# Mutating a nanobody against acylneuraminate cytidylyltransferase

A glycine lay at the heart of the site, just past the end of a helix, leaving a gap in a run of hydrophobic side chains. Charged residues bordered this patch on the target, acylneuraminate cytidylyltransferase from Flavobacteriaceae. The binder was a nanobody of 116 residues.

Target sequence: MKNIKLLVSDVDGVWTDGAFYYNEHGDSMRKFNTKDSYGVSLATIVGLPILILSGEDNLFVRKRMEKLGIQDVELGVENKLSALKQYCASSNISLSEVAYIGDDMNDLNLVDKVGFFASPCDAYYRIKNLSNLVLTSGGGMGAFREFVEEVLDGKGLLENAYHEYNTRK

Starting nanobody: QVQLQESGGGLVQPGGSLRLSCAASGDISSILRLGWYRQSPGKQRELVATINPIGHTDHVYSVKGRFTISRENAKNAWYLQMNSLKPEDTGVYYCHALLNDGRSSWGQGTQVTVSS

The predicted pose of the binder on its target:
Amino acid sequence: MKNIKLLVSDVDGVWTDGAFYYNEHGDSMRKFNTKDSYGVSLATIVGLPILILSGEDNLFVRKRMEKLGIQDVELGVENKLSALKQYCASSNISLSEVAYIGDDMNDLNLVDKVGFFASPCDAYYRIKNLSNLVLTSGGGMGAFREFVEEVLDGKGLLENAYHEYNTRK
Amino acid sequence: QVQLQESGGGLVQPGGSLRLSCAASGDISSILRLGWYRQSPGKQRELVATINPIGHTDHVYSVKGRFTISRENAKNAWYLQMNSLKPEDTGVYYCHALLNDGRSSWGQGTQVTVSS
Repeated sequence: MKNIKLLVSDVDGVWTDGAFYYNEHGDSMRKFNTKDSYGVSLATIVGLPILILSGEDNLFVRKRMEKLGIQDVELGVENKLSALKQYCASSNISLSEVAYIGDDMNDLNLVDKVGFFASPCDAYYRIKNLSNLVLTSGGGMGAFREFVEEVLDGKGLLENAYHEYNTRK
Repeated sequence: QVQLQESGGGLVQPGGSLRLSCAASGDISSILRLGWYRQSPGKQRELVATINPIGHTDHVYSVKGRFTISRENAKNAWYLQMNSLKPEDTGVYYCHALLNDGRSSWGQGTQVTVSS
């Protein structure tokens, strides 16, 4: 974990409980959890960048990430491994320096490529069986925050991040 | 280990500008975050702005829109462009590096004085 230089996250089933809310005009809402806002703050404080990768492309995810100050958001992604490789190449980061959180089989081809793979406690069982860590939090219940805290703890940065968070803003 | 040296401080009138520089040497690839801090007389040292290795920046509210942190990769140098300076910006400005393993390094500081 000490070599991790990038946090990468799926959205649905990680930041959310996986529910899609529909009306007669289509996909209409997502439910996000304020716990994950603190995870973003901790990562930002230590300078650990966040990349959002999602197969879904919708405005409410863009608006949520914009509010949190997350600049690197790739939505509507058909091949997450290819997108991640491209981002890493342009950022001079190796896949072994990536920590990834995902919840289902569309993340399968990343599990053995990234340096660390975590899944929420309610993730699909086959992904959990292959994960380096299964979190205690479920999707939409603070899983992203827990993921950030576990990576920072493994880097020896968690207590520094917490102290700095409490002394600013 | 990383060594940091600041320059560019000085005396300036309100509304003026300064550009601070931080030169880094040693294990540059180990820097997770570089930041500028300042210490006003009688106050604790406070964060001003940060930048990470992929260029993402963060600025505290009191300087947002007036100060800009940046990096020049070819020179292993970081800058704080300070515009629209106010008397409350007066203080000693420090460059700080947070390393990937949680250790940190500080420069010696450079004085900025904003007064008429």

All structures and binding effects described here were predicted by computer, and none was measured in a laboratory. Each mutant was made from, and compared with, the best design so far, called the baseline. Mutations were always in the binder, and numbering runs sequentially along each chain, without an antibody scheme.

Mutant 1. P53F/D58L/L99Y changed CDR2 and CDR3. In CDR2, P53 had grazed target G47, while D58 had rested on target T44 and formed a salt bridge with target R168. L99 in CDR3 had made no lasting contact. Computed against the starting design, the mutant was strongly positive for binding. F53 lay against target K5, P49 and I93, L58 kept the T44 contact without the salt bridge, and Y99 had no steady partner. Elsewhere, binder Y37, L47 and H56 gained packing against target E164, I45 and Q71, respectively. Binder L32 left target V46, and binder R33 lost both its salt bridge to target E164 and its proximity to the like-charged R168. The phenyl ring plausibly covered nonpolar surface that proline could not reach, although no mutation was tested alone. All three were carried forward.

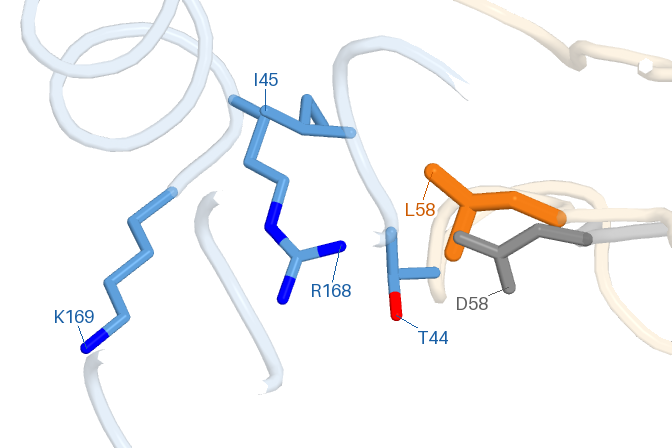
D58L beside target T44, I45, R168 and K169, with the old side chain gray, the new one orange and target residues blue. Here and below, any dashes link polar atoms that lie close in one sampled model; the text goes by what most predictions agree on, which may be fewer bonds.

Mutant 2. R33L/I54Y/G102L altered every CDR. R33 in CDR1 had hydrogen-bonded to the backbone of target I45 and lain along V46 and G47. I54 in CDR2 had touched target P49, and G102 in CDR3 had skimmed target K155 and L157. This mutant was predicted to be a much weaker binder than the baseline. No reliable pose emerged. Loss of the arginine's hydrogen bond or crowding by the two larger side chains could have been responsible.

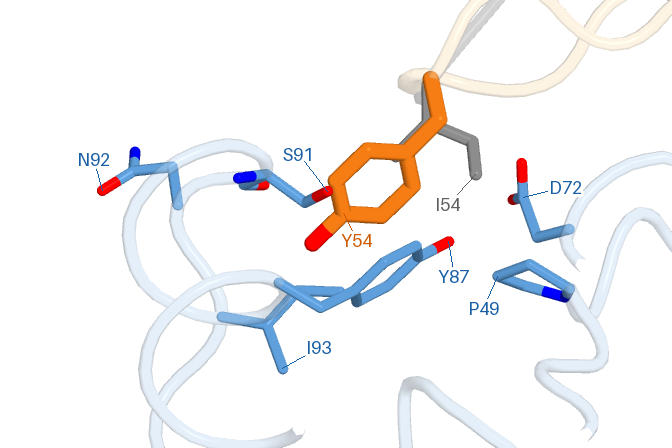
I54Y laid onto the baseline pose, with target P49, D72, Y87, S91, N92 and I93.

Mutant 3. N100P replaced a CDR3 asparagine that had touched target K5 and hydrogen-bonded to target K155 and the backbone of target K2. The modelled interaction with the target was strengthened. P100 kept the K5 contact and the backbone hydrogen bond to K155, giving up the side-chain bonds. Binder R33 regained its salt bridge to target E164 and binder D101 settled against target K2, while binder L98 left target V46. Proline restricts the backbone, so it may have held the loop in a shape suited to binding. N100P joined the baseline.

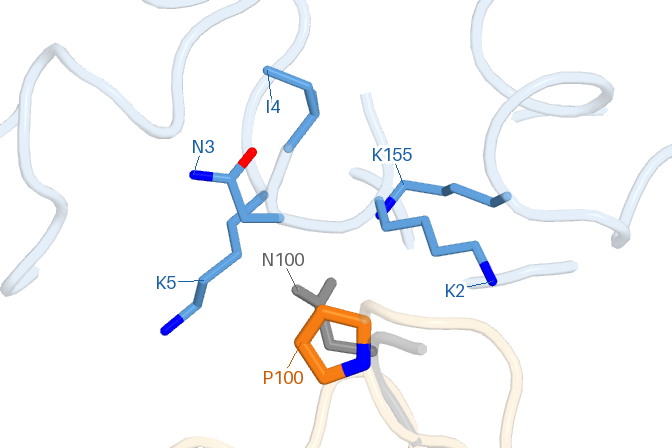
N100P beside target K2, N3, I4, K5 and K155.

Mutant 4. L32S put a small polar residue in CDR1, where leucine had nestled against target G47 and L48. Predicted binding after L32S was much weaker, and the nanobody could not be placed with confidence. Serine probably could not cover the surface left open by the target's glycine, though the leucine may also have supported its own loop.

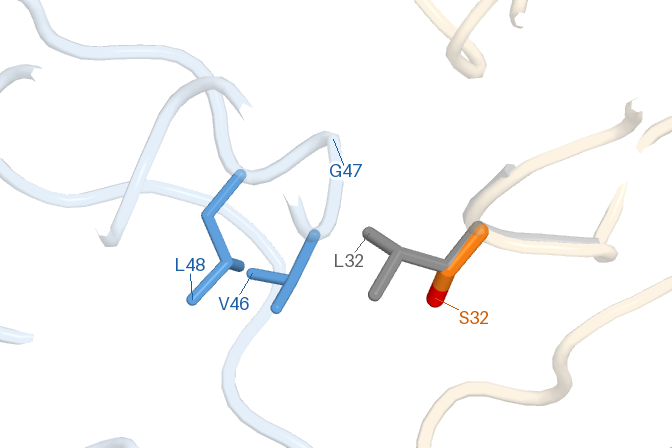
L32S laid onto the baseline pose, with target V46, G47 and L48.

Mutant 5. S30T/L32V/R33M concentrated on CDR1. S30 had brushed target K5, L32 had covered target G47 and L48, and R33 had engaged target I45, V46, G47 and E164. The mutant was predicted to be sharply affinity-lowering. It gave no dependable pose to inspect. Valine has less reach than leucine, and methionine lacks arginine's charge and hydrogen-bond donors, so either could have loosened the loop's hold.

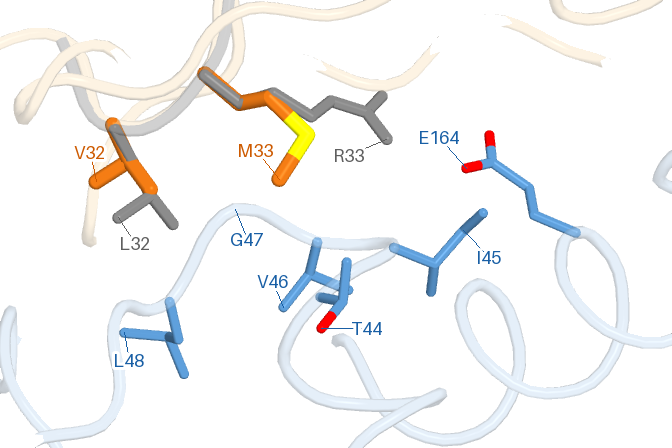
R33M and L32V laid onto the baseline pose, with target T44 through L48 and E164.

Mutant 6. F53Y/L58F/D101R enlarged two CDR2 residues and reversed a charge in CDR3. F53 had contacted target K5, P49 and I93, L58 had leaned on target T44 and I45, and D101 had touched target K2. Relative to the baseline, the mutations seemed to strongly disfavor complex formation in the model. The binding geometry was left uncertain. An arginine near the target's lysines might have been repelled, but its effect could not be separated from the added bulk in CDR2.

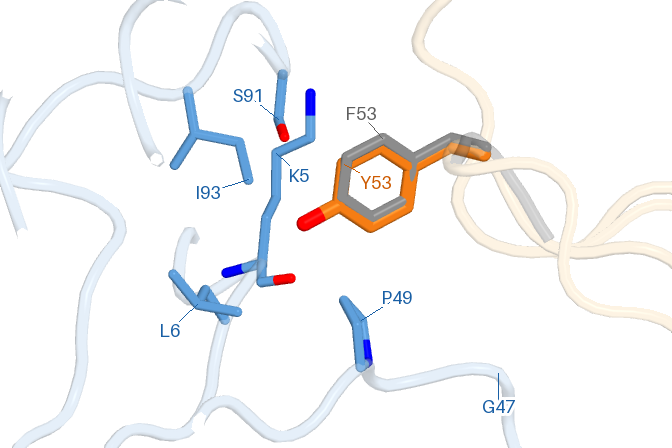
F53Y laid onto the baseline pose, with target K5, L6, G47, P49, S91 and I93.

Mutant 7. N52Y/F53G/D101F redistributed the aromatic rings. N52 in CDR2 had touched target G47 and hydrogen-bonded to its backbone, F53 had covered target K5, P49 and I93, and D101 had met target K2. The computed effect was strongly negative for binding. The nanobody adopted a different pose, with Y52 against target E74 and the G53 backbone bonded to target Q86. F101 lay on target P49, S91 and I93 and made a backbone hydrogen bond to target D72. A phenylalanine had again found the P49 patch, but the new contacts apparently did not make up for the old arrangement.

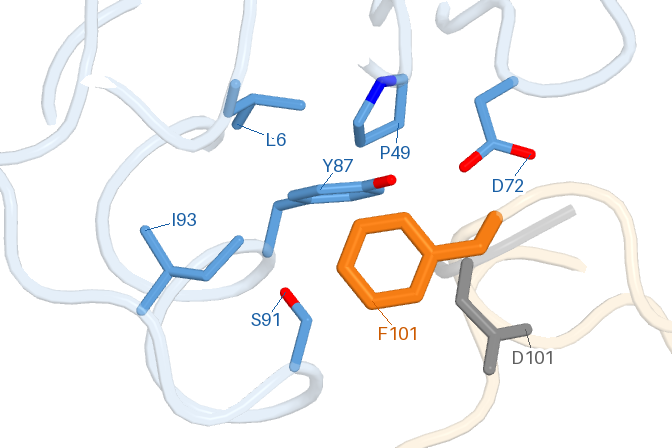
D101F with the baseline laid onto the new pose, beside target L6, P49, D72, Y87, S91 and I93.

Mutant 8. D101E lengthened the CDR3 side chain that had rested against target K2, keeping its charge. This mutant was modelled as a far weaker binder than the baseline. The pose shifted, E101 found no stable partner, and binder Y61 in the framework lost its backbone-to-backbone hydrogen bond with target K169. Negative charge alone thus seemed insufficient here, and aspartate's compact shape may have mattered.

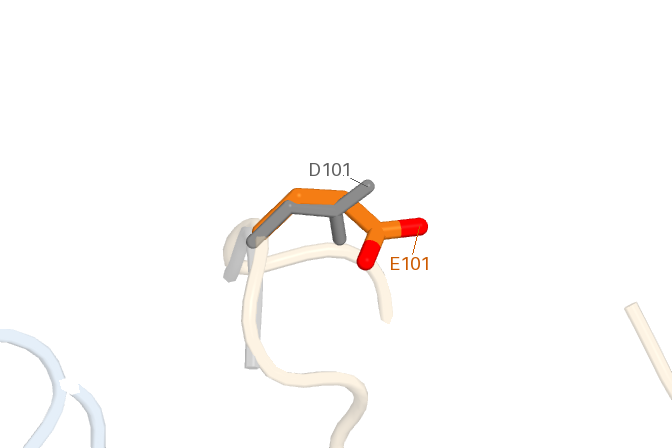
D101E with the baseline laid onto the new pose and no target residue near enough to draw.

Mutant 9. R33T/H56Y/G102E replaced the arginine that had linked the target's I45 backbone and E164, a CDR2 histidine that had touched target Q71, and the glycine near target K155 and L157. The predicted interaction was greatly weakened, with no trustworthy placement of the binder. Threonine, short and uncharged, was unlikely to reproduce the arginine's contacts, though the other mutations may have contributed.

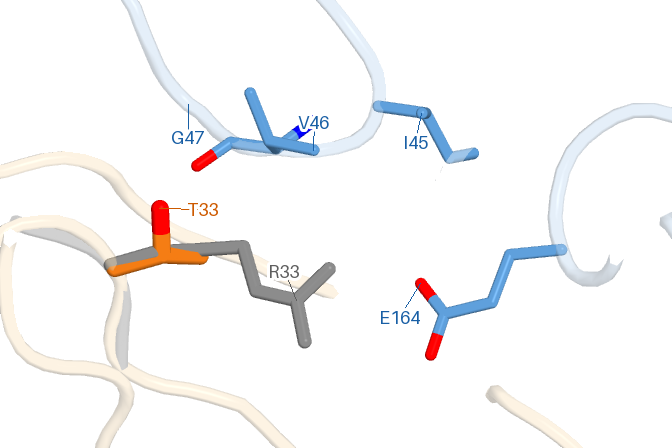
R33T laid onto the baseline pose, with target I45, V46, G47 and E164.

Mutant 10. L98I/D101V/G102R reworked CDR3. L98 had pressed against target L157, D101 had touched target K2, and G102 had lain at the edge of target K155 and L157. Computed binding after these mutations was much weaker. Without a credible pose, contacts could not explain the result. Adding beta-branched residues while removing a flexible glycine might have distorted the loop, and the added positive charge may have suited the target's lysines poorly.

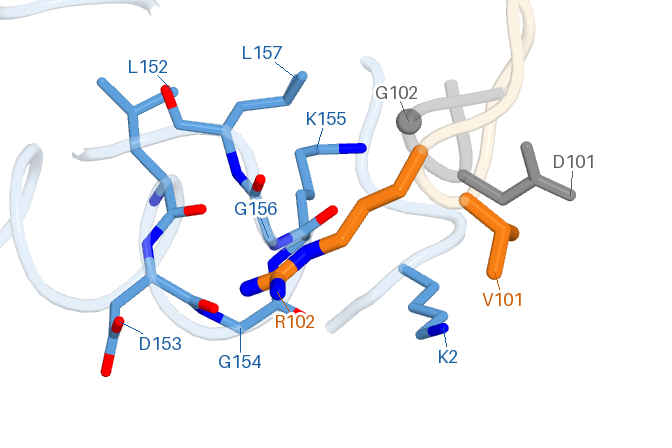
G102R and D101V laid onto the baseline pose, with target K2 and L152 through L157.

Mutant 11. L98N exchanged the CDR3 leucine that had contacted target L157 for a polar residue of similar size. The prediction classed it as strongly affinity-lowering, and no clear binding arrangement emerged. An amide is costly to remove from water, and the target's leucine side chain offered no hydrogen bond in return, which suggested a need for nonpolar character here.

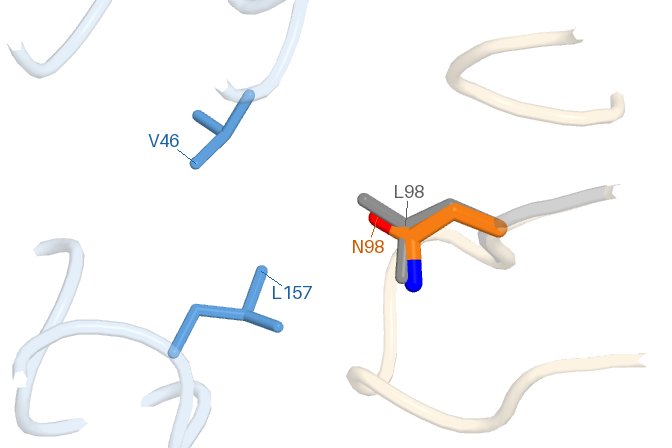
L98N laid onto the baseline pose, with target V46 and L157.

Mutant 12. F53Y/L58Y/L98I varied hydrophobic residues across the interface. F53 had lain on target K5, P49 and I93, L58 on target T44 and I45, and L98 on target L157. Relative to the baseline, the mutations were predicted to disfavor complex formation. Y53 kept the ring's packing and added a hydrogen bond to the backbone of target K5, and I98 still touched target L157. Y58 contacted target T44 and R168, hydrogen-bonding to the latter, but neither it nor binder L47 packed against target I45. The new hydrogen bonds may not have repaid the lost hydrophobic contact and the cost of taking hydroxyls out of water.

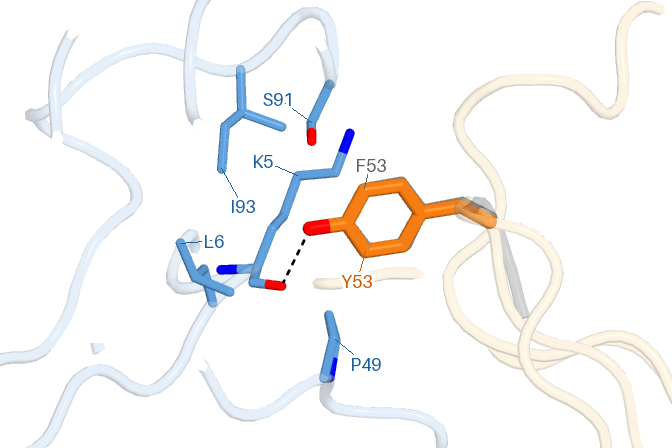
F53Y beside target K5, L6, P49, S91 and I93.

Mutant 13. L32F/F53Y/I54L changed the residues facing the target's glycine loop. L32 had touched target G47 and L48, F53 had covered target K5, P49 and I93, and I54 had shared the P49 contact. Computed against the baseline, the combination was heavily negative for binding. The pose was unresolved. Reshaping several side chains around one short stretch of target may have spoiled their joint fit.

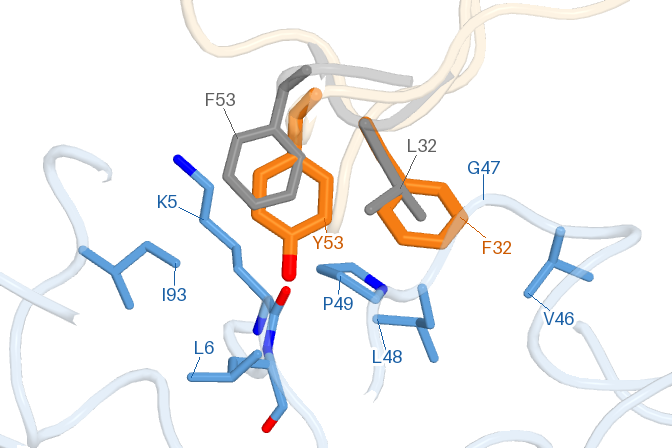
F53Y and L32F laid onto the baseline pose, with target K5, L6, V46 through P49 and I93.

Mutant 14. R33L, this time alone, replaced the arginine that had lain along target V46 and G47, bonded to the I45 backbone and paired with E164. The mutant was predicted to be a much weaker binder than the baseline. L33 kept the packing but made neither polar interaction. Binder L47 and L58 also came away from target I45, and binder D101 from target K2. Packing alone therefore seemed inadequate at position 33, where the charged tip of the arginine probably helped seat the wider interface.

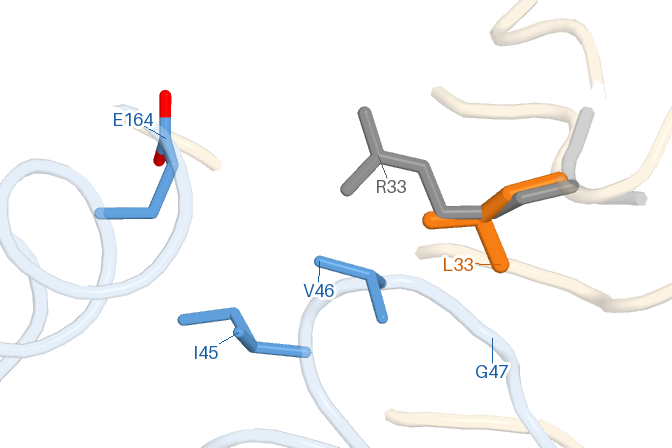
R33L beside target I45, V46, G47 and E164.

Mutant 15. L32F/L58N/P100D changed a residue in each CDR. L32 had contacted target G47 and L48, and L58 target T44 and I45. P100 had touched target K5 and made a backbone hydrogen bond to target K155. The modelled interaction was greatly weakened. F32 kept the leucine's partners and added target K5 and V46, but N58 retained only target T44, and D100 merely grazed target K2, K5, K155 and L157. Binder H56 gained a hydrogen bond to target D72, while binder L47, Y61 and L98 lost their contacts with target I45, K169 and L157, respectively. These scattered losses probably outweighed the gains, and placing an acid near lysines had produced no salt bridge.

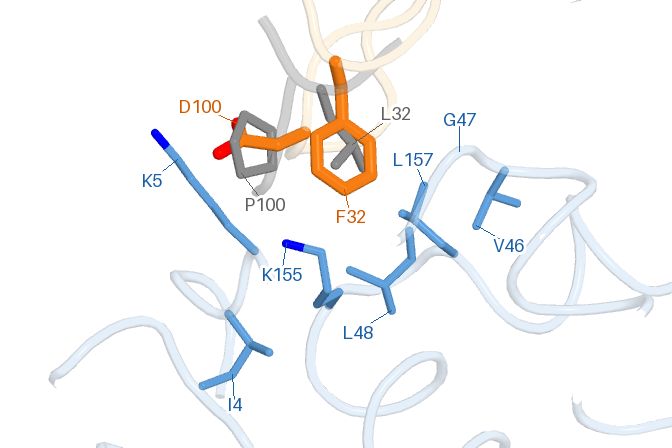
L32F and P100D beside target I4, K5, V46, G47, L48, K155 and L157.

Mutant 16. P100Y put an aromatic residue in place of the CDR3 proline that had contacted target K5 and K155. Predicted binding after P100Y was weaker. Y100 preserved the K5 packing and the backbone bond to K155, and binder L98 regained target V46. However, binder R33 lost its hydrogen bond to target I45 and its salt bridge to target E164. With local contacts unchanged, the proline's value seemed to lie in shaping the loop and indirectly positioning the arginine.

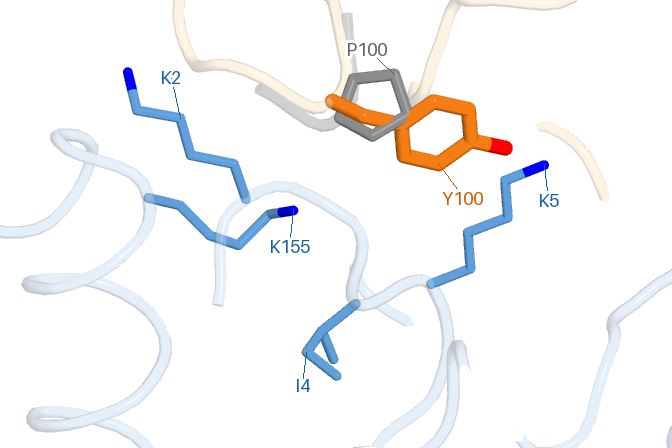
P100Y beside target K2, I4, K5 and K155.

Mutant 17. R33Q substituted a neutral amide for the arginine that had engaged target I45, V46, G47 and E164. The mutation was computed to be strongly affinity-lowering, and no convincing pose was found. Glutamine can donate hydrogen bonds but is shorter and uncharged, so polarity alone apparently could not stand in for arginine.

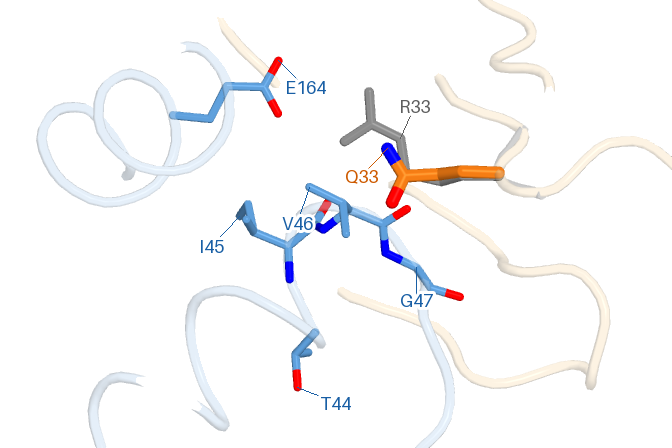
R33Q laid onto the baseline pose, with target T44, I45, V46, G47 and E164.

The best design overall was mutant 3, which carried P53F/D58L/L99Y/N100P. It was predicted to bind far better than the starting nanobody, and its interface was modelled with confidence.

Final nanobody: QVQLQESGGGLVQPGGSLRLSCAASGDISSILRLGWYRQSPGKQRELVATINFIGHTLHVYSVKGRFTISRENAKNAWYLQMNSLKPEDTGVYYCHALYPDGRSSWGQGTQVTVSS

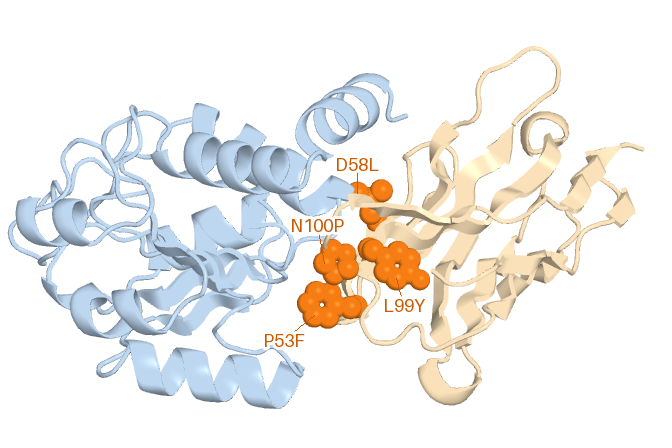
The whole final complex, with the target pale blue, the binder pale orange and the side chains that differ from the start as orange spheres.

The predictions favored a binder that covered the target's stretch from T44 to P49 with nonpolar side chains and secured it with well-placed polar ones. The clearest preference was for arginine at binder position 33, reaching both the target's I45 backbone and E164. Leucine was favored at binder position 32, against target G47 and L48, and at 98, against target L157. Phenylalanine at 53 and leucine at 58 appeared to suit the target's P49 and I45 patches, although they were only tested alongside other mutations. In CDR3, the predictions preferred a rigid proline at 100 and a short aspartate at 101.

Binder N52, I54 and H56 supplied further contacts, as did framework Y37, E46, L47 and Y61, but their individual worth was not established. The predictions argued against replacing the binder's R33, making position 32 or 98 polar, lengthening D101, or giving up packing on target I45 in exchange for extra hydrogen bonds.